Q: The target is a phage ABA sandwich domain-containing protein from Janthinobacterium.

Target sequence: MKNHENKIAANKRLAELLGWTNIAEVGGALVGTPPAGAAESRGQALVPDWMSDWAAAGLLVVEHRVDLEWSHDGQDVVAIINRSDMYGKFPVLLGDFSTPDEAARAAVVRAVTELVGCS

Starting binder: MEKLEKIMEKFDKDKDFLKYIIRKYESKSNAGLLIKLFEDYIKVIIIFEGKKYIYYVDENGKIRLEIQ

The predicted pose of the binder on its target:
């Protein structure tokens, strides 16, 4: 229950930063109006579930060139942004998540959220 | 990271402050760190204990802090 709420909040914040509007939770998913340039005139669509879905998170990784690094002590996974004009480091404790996949996706979402919000 | 340190040498007066902030938070497992270089200033964002600390450091070494 609380873990689900944390995922929804993280996805919603990223969606807002990416230009989604009118975001609402429907049946455990987020629905909203896609940002300008989404070609369809359907009005609403599902917000990608970056926190739960590697297909969605993987697109963030590729688009923003996010590196994932596992700490030497095995306790956290770290999303890293390393560009000529930007450096970011966003650790996530593996123990806070049910699976390493969830932790890694959370690290990616956290990094991209701050990257996009920093502009 | 060597590239950012080299660029930060431009901001000679503020170099020790930035180095301290980066060193303090880079190793923490409960802190996010983002450094972005702009033409006229450096923006350092630290996410720690539910707060976002935003440092703006200009070319003259003047530092401004905004907390969100």
């Amino acid at each position: 229950m609380k873990n689900h709420e944390n995922k929804i909040a993280a996805n919603k914040r990223l969606a807002e930063l990416l230009g989604w509007t009118n975001i609402a939770e429907v049946g455990g998913a987020l629905v909203g109006t896609p940002p300008a340039g989404a070609a369809e005139s359907r009005g609403q669509a599902l917000v990608p579930d970056w926190m739960s879905d590697w297909a969605a998170a993987g697109l963030l990784v590729v688009e923003h060139r996010v590196d994932l690094e596992w700490s030497h002590d095995g306790q956290d996974v770290v999303a890293i942004i390393n560009r000529s004009d930007m450096y970011g480091k966003f650790p996530v404790l593996l123990g806070d998540f049910s699976t390493p996949d969830e932790a890694a996706r959370a690290a990616v979402v956290r990094a991209v959220t701050e990257l996009v919000g920093c502009s | 990271m060597e590239k950012l340190e080299k660029i930060m040498e431009k901001f000679d007066k503020d170099k020790d402050f930035l180095k301290y902030i980066i060193r303090k938070y880079e190793s923490k497992s409960n802190a996010g760190l983002l450094i972005k270089l702009f033409e006229d200033y450096i923006k350092v964002i630290i996410i720690f204990e539910g707060k976002k600390y935003i440092y703006y450091v200009d070319e003259n070494g003047k530092i401004r802090l905004e907390i969100q």

A: All structures and binding outcomes here are computed predictions, not measurements.

Q: In the first round, is L34V/I35R/L37F likely to strengthen binding?

A: No, it probably weakens it greatly. In the starting binder's first strand, Leu34 rests against target Met86, Phe90, Glu114 and Cys118, while Ile35 and Leu37 pair backbones with target Tyr87 and Asp85. The variant cannot be placed reliably, so contacts cannot explain the loss.

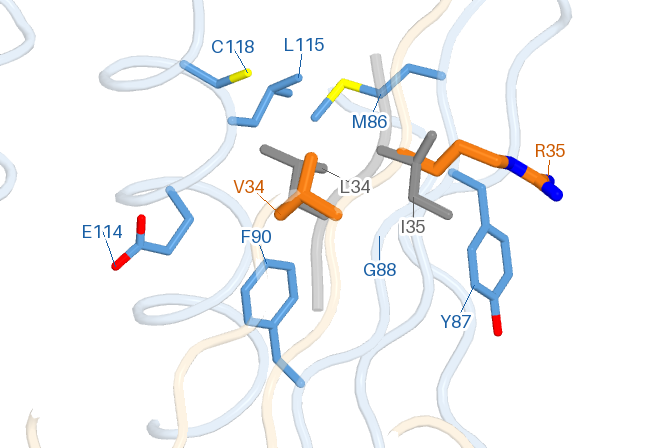
L34V/I35R near target Met86, Tyr87 and Phe90, with old side chains gray, new ones orange and target residues blue. Each close-up shows one of several predicted models, with close polar atoms joined by dashes; the text goes by what most predictions agree on, which may be fewer bonds.

Q: How does L37A sort: stronger, weaker or unchanged?

A: Stronger in the prediction, so it is kept. Alanine retains the backbone hydrogen bond to target Asp85 without leucine's packing there. A bulky hydrophobic group may be a poor neighbor for that carboxylate. Binder Lys3 and Leu4 also gain contact with target Ser84 and Asp85, respectively.

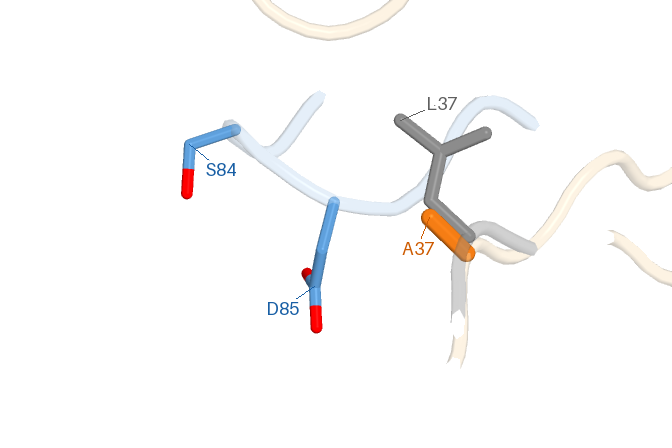
L37A beside target Ser84 and Asp85.

Q: True or false: L4I/L33I/K43T binds less tightly than the best design so far.

A: True, as modelled. Both isoleucines preserve their predecessors' contacts, but binder Thr43 loses lysine's packing and hydrogen bond with target Cys118, perhaps because it is too short.

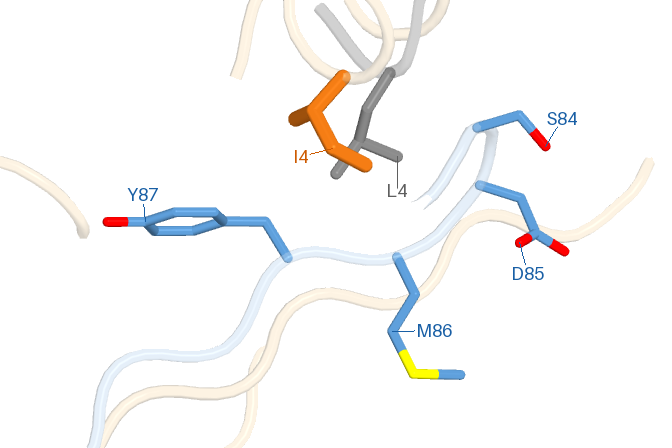
L4I beside target Asp85, Met86 and Tyr87.

Q: Does L33V/K36A/K43V damage binding?

A: It does; predicted binding suffers. Binder Val33 still pairs with target Lys89, but binder positions 36, 43 and 45 all lose target Cys118. The long lysine side chains may be needed to cover that helix residue.

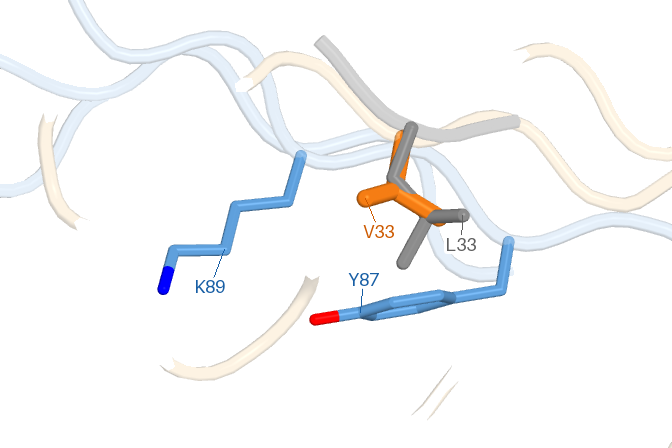
L33V near target Tyr87 and Lys89.

Q: Where does K28Y/L34M/I35R stand against the best design so far?

A: Far behind in predicted binding. Binder position 28 still only grazes target Pro91, while Met34 adds contact with target Gly88 and Arg35 with target Tyr87. Hydrogen bonds from binder Met1 to target Asn82 and binder Lys43 to target Cys118 disappear, though no single substitution can be blamed.

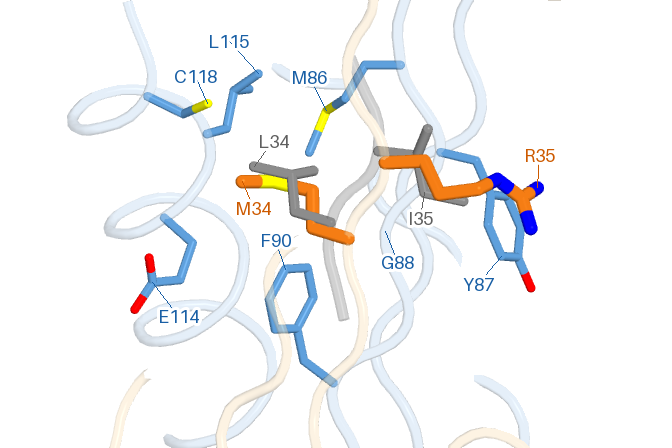
L34M/I35R among target Met86, Tyr87, Gly88 and Phe90.

Q: Is I47H likely to strengthen binding?

A: No, it probably weakens it. Ile47, on the binder's second strand, lies against target Glu114. Histidine keeps that contact and adds a hydrogen bond, which may not repay the cost of removing water from a polar ring.

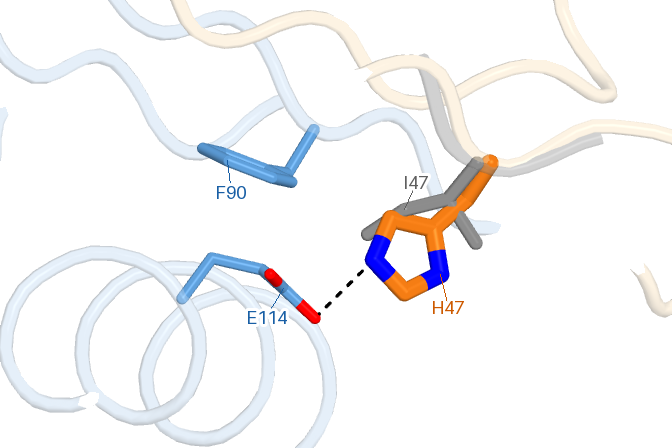
I47H beside target Phe90 and Glu114.

Q: Is M1Y/L33Y/I35F stronger, weaker or unchanged?

A: Weaker, by prediction. Binder Tyr1 loses the backbone hydrogen bond to target Asn82 and most contact with target Tyr87. Strand pairing survives, and binder Tyr33 adds packing along target Tyr87 to Lys89, but binder Leu4 loses target Asp85 and Met86.

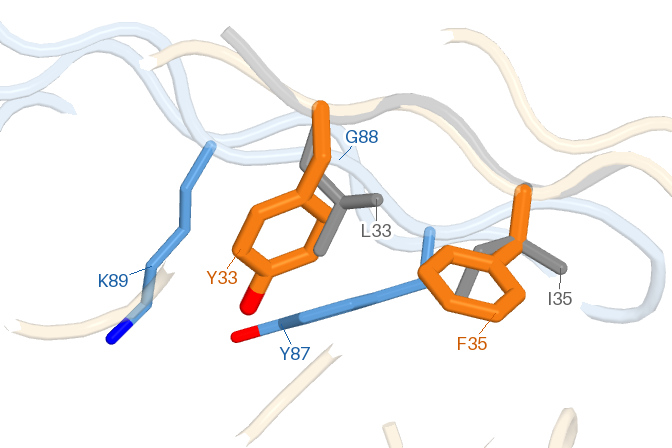
L33Y/I35F along target Tyr87, Gly88 and Lys89.

Q: True or false: S29H/G32M/I35Y binds less tightly than the best design so far.

A: False; predicted binding is roughly equal, and the substitutions are not kept. Replacing residues that hardly reach the target, binder His29 hydrogen-bonds to target Asp76, and Met32 meets target Phe90 and Arg110. Binder Tyr35 adds packing against target Tyr87. Extra contacts bring no evident benefit here.

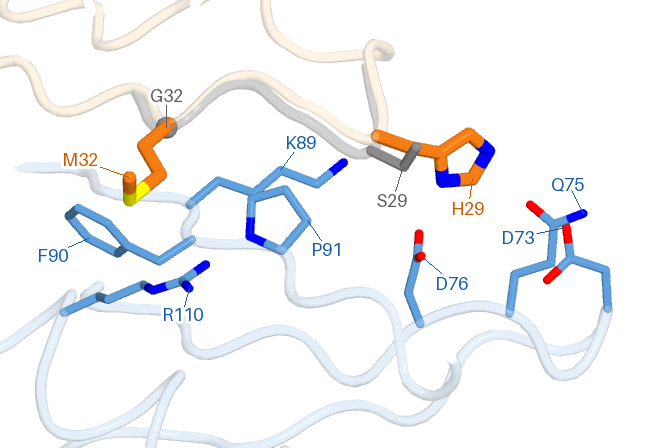
S29H/G32M near target Asp76, Phe90 and Arg110.

Q: Does K36H damage binding?

A: Yes, modelled binding suffers. Histidine keeps target Met86 but exchanges Cys118 for Asp85, and binder Leu34 loses target Glu114. As with alanine here, losing the reach to target Cys118 may matter.

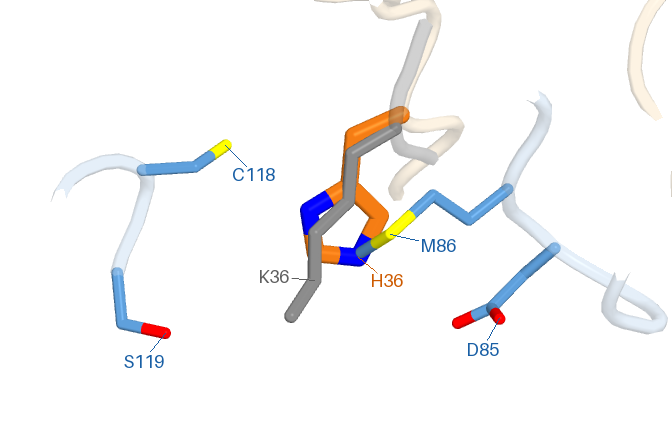
K36H among target Asp85, Met86 and Cys118.

Q: Where does K36Y stand against the best design so far?

A: Far behind, as predicted by the model. Tyrosine also keeps target Met86 and loses Cys118, and binder Lys43 loses its hydrogen bond to that cysteine's backbone. A rigid ring seems a poor replacement for flexible, positively charged lysine.

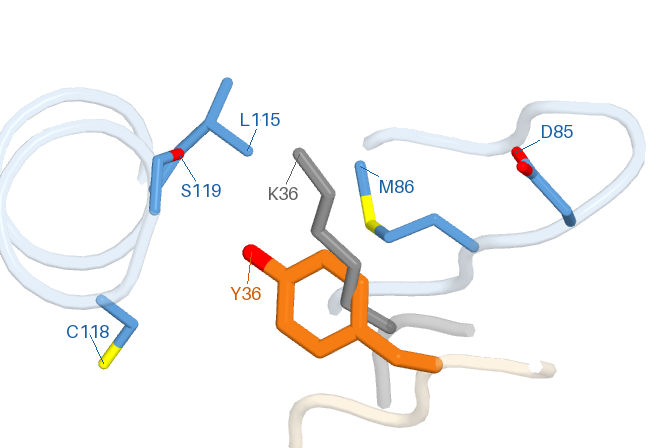
K36Y among target Asp85, Met86 and Cys118.

Q: Is E26D/L33D/F38D likely to strengthen binding?

A: No, it probably weakens it severely. Beforehand, binder Glu26 and Leu33 make backbone hydrogen bonds with target Lys89, and Phe38 skims target Cys118. No dependable arrangement emerges for the variant. Aspartate generally suits strands poorly, so the binder's pairing strand may be destabilized.

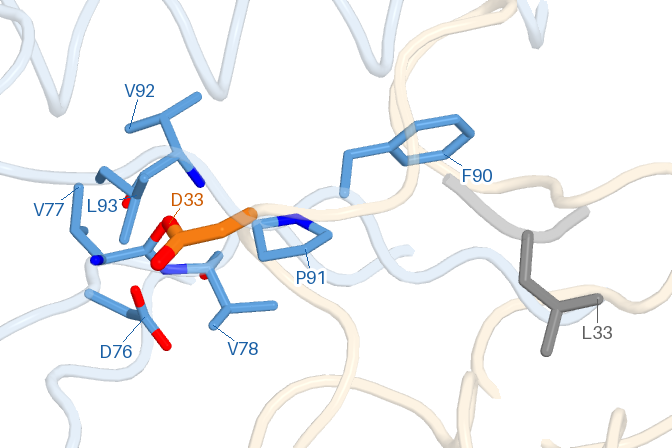
L33D laid onto the earlier design's pose, near target Phe90, Pro91 and Val92.

Q: How does K3N/L33I/I47V sort: stronger, weaker or unchanged?

A: Stronger in the model, and all three carry forward. In the binder's first helix, Lys3 only rests against target Ser84, whereas Asn3 also reaches target Arg83 and hydrogen-bonds to the backbone and side chain of target Asn82. Binder Ile33 and Val47 preserve existing contacts, and Lys36 gains a salt bridge to target Asp85. The new polar bonds may explain the gain, but no substitution is tested alone.

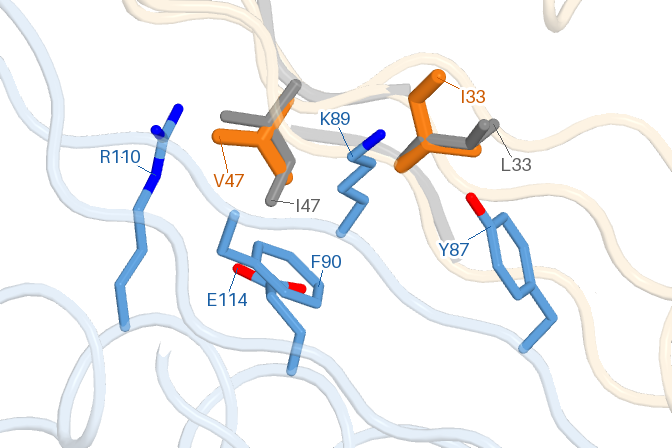
L33I/I47V near target Lys89, Phe90 and Glu114.

Q: True or false: M1S binds less tightly than the best design so far.

A: False; it is predicted to bind more tightly, and is kept. Serine at the binder's tip retains methionine's contact with target Tyr87 and adds a hydrogen bond to target Asn82, whose amide plausibly suits a small polar partner.

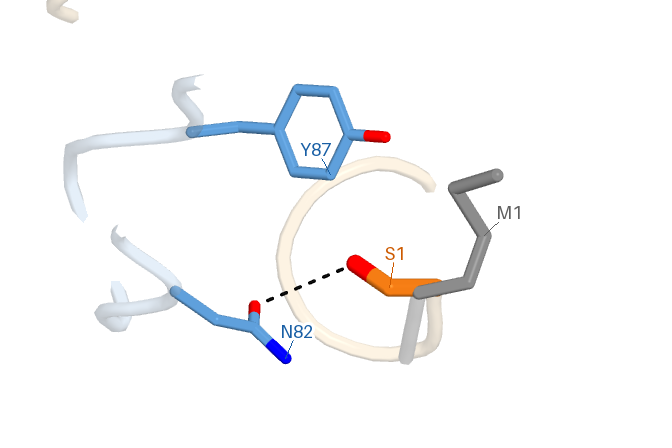
M1S beside target Asn82 and Tyr87.

Q: Does V47K damage binding?

A: It does, in the prediction. Lysine gains a salt bridge to target Glu114, but binder positions 47 and 30 lose their backbone hydrogen bonds to target Arg110. Together with histidine's result, this suggests that compact hydrophobic packing matters more here than polar pairing.

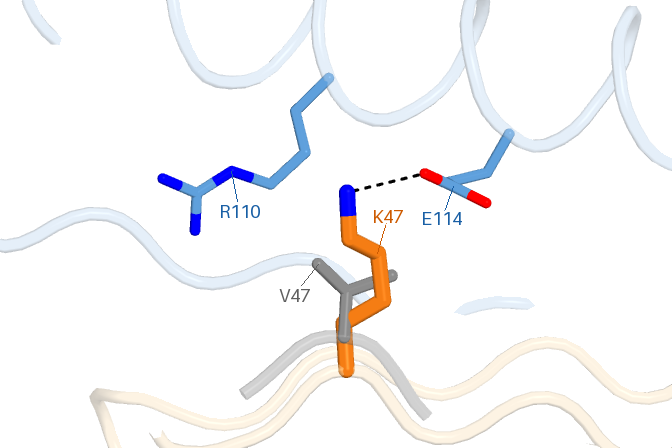
V47K beside target Arg110 and Glu114.

Q: Where does A31W/V47Q/K52Q stand against the best design so far?

A: Far behind in modelled binding. Binder Trp31, like alanine, scarcely meets the target, while Gln47 hydrogen-bonds to target Arg110 and Glu114. Replacing binder Lys52 removes a like charge near target Arg13, but also a salt bridge to target Glu114. That lost bridge and polarity at position 47 may both contribute.

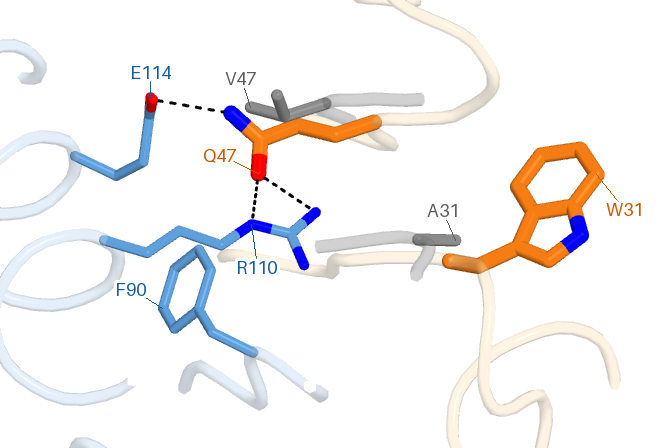
A31W/V47Q near target Phe90, Arg110 and Glu114.

Q: Is E26P/A31P/A37Q likely to strengthen binding?

A: No, it probably weakens it sharply. Binder positions 26 and 31 have little or no target contact either way. Binder Gln37 keeps alanine's contacts with target Asp85, but binder Lys36 loses its salt bridge there. Proline could also strain the binder's second helix at position 26.

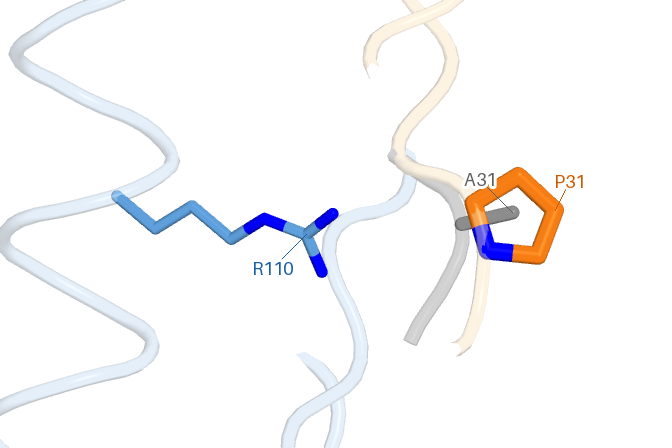
A31P near target Arg110.

Q: Is K10R/S29P/E59K stronger, weaker or unchanged?

A: Stronger, by prediction, so all three are kept. Binder positions 10 and 59 make no lasting target contact before or after. In a binder loop, Pro29 loses most of serine's contact with target Leu93, while neighboring Asn30 takes it up. Loop stiffening or added positive charge might help, but the contacts do not settle it.

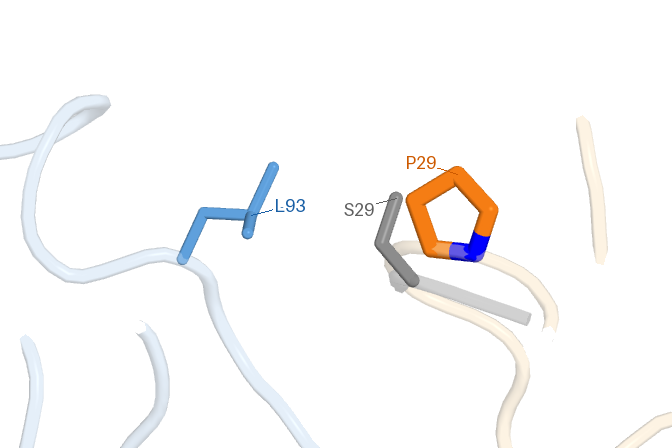
S29P beside target Leu93.

Q: True or false: N3Q/G32M/L34E binds less tightly than the best design so far.

A: True, it is expected to bind far less tightly, and its placement is uncertain. The substitutions alter binder Asn3, which bonds to target Asn82, the lightly engaged Gly32, and Leu34. Putting a charge where that leucine meets target Met86, Phe90 and acidic Glu114 is a plausible cause, though not an isolated one.

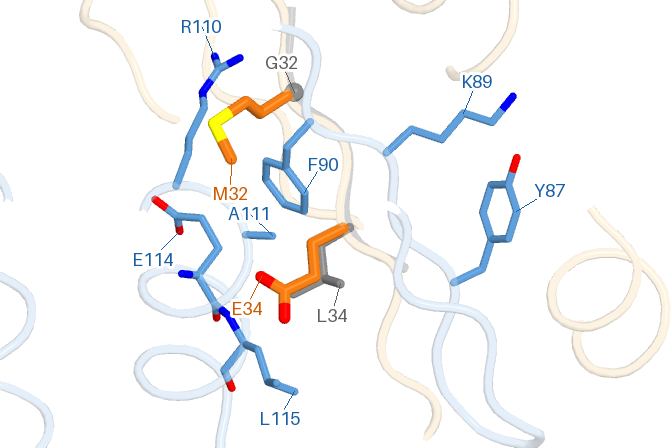
G32M/L34E laid onto the earlier design's pose, near target Phe90, Arg110 and Glu114.

Q: Which design is best overall?

A: The one carrying M1S/K3N/K10R/S29P/L33I/L37A/I47V/E59K. It has a confidently modelled interface and is predicted to bind far better than the start.

Final sequence: SENLEKIMERFDKDKDFLKYIIRKYESKPNAGILIKAFEDYIKVIIVFEGKKYIYYVDKNGKIRLEIQ

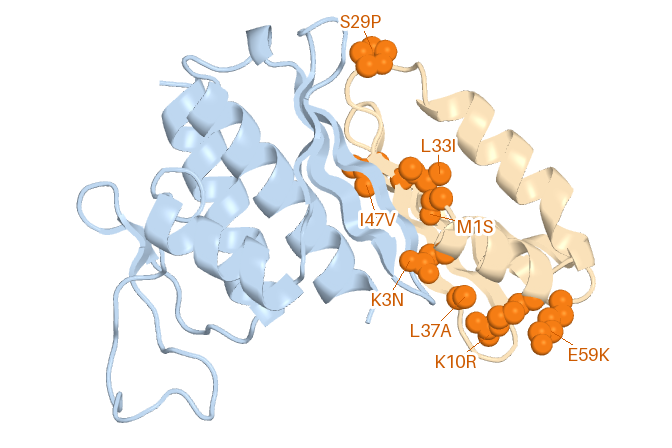
The whole final complex, with the target pale blue, the binder pale orange and side chains that differ from the start as orange spheres.

Q: What does this target want from a binder?

A: The predictions favor a strand whose positions 33, 35 and 37 pair backbones with target Lys89, Tyr87 and Asp85, with isoleucine at the first two and small alanine at the third. Between them, hydrophobic Leu34 covers target Met86 and Phe90, and long, positive Lys36 spans target Asp85 and Cys118.

Against the target's helix, they favor binder Lys43 and Ile45 at Cys118, and a compact hydrophobic residue at binder position 47 plus Lys52 at Glu114. Small polar side chains at binder positions 1 and 3 supply hydrogen bonds to target Asn82.

They disfavor rings at binder position 36 and polar or charged residues at 47, even when these add a bond. Less certainly, since the substitutions come in groups, they also disfavor shortening Lys43, replacing Leu34, or placing arginine at 35 or acidic residues in the pairing strand.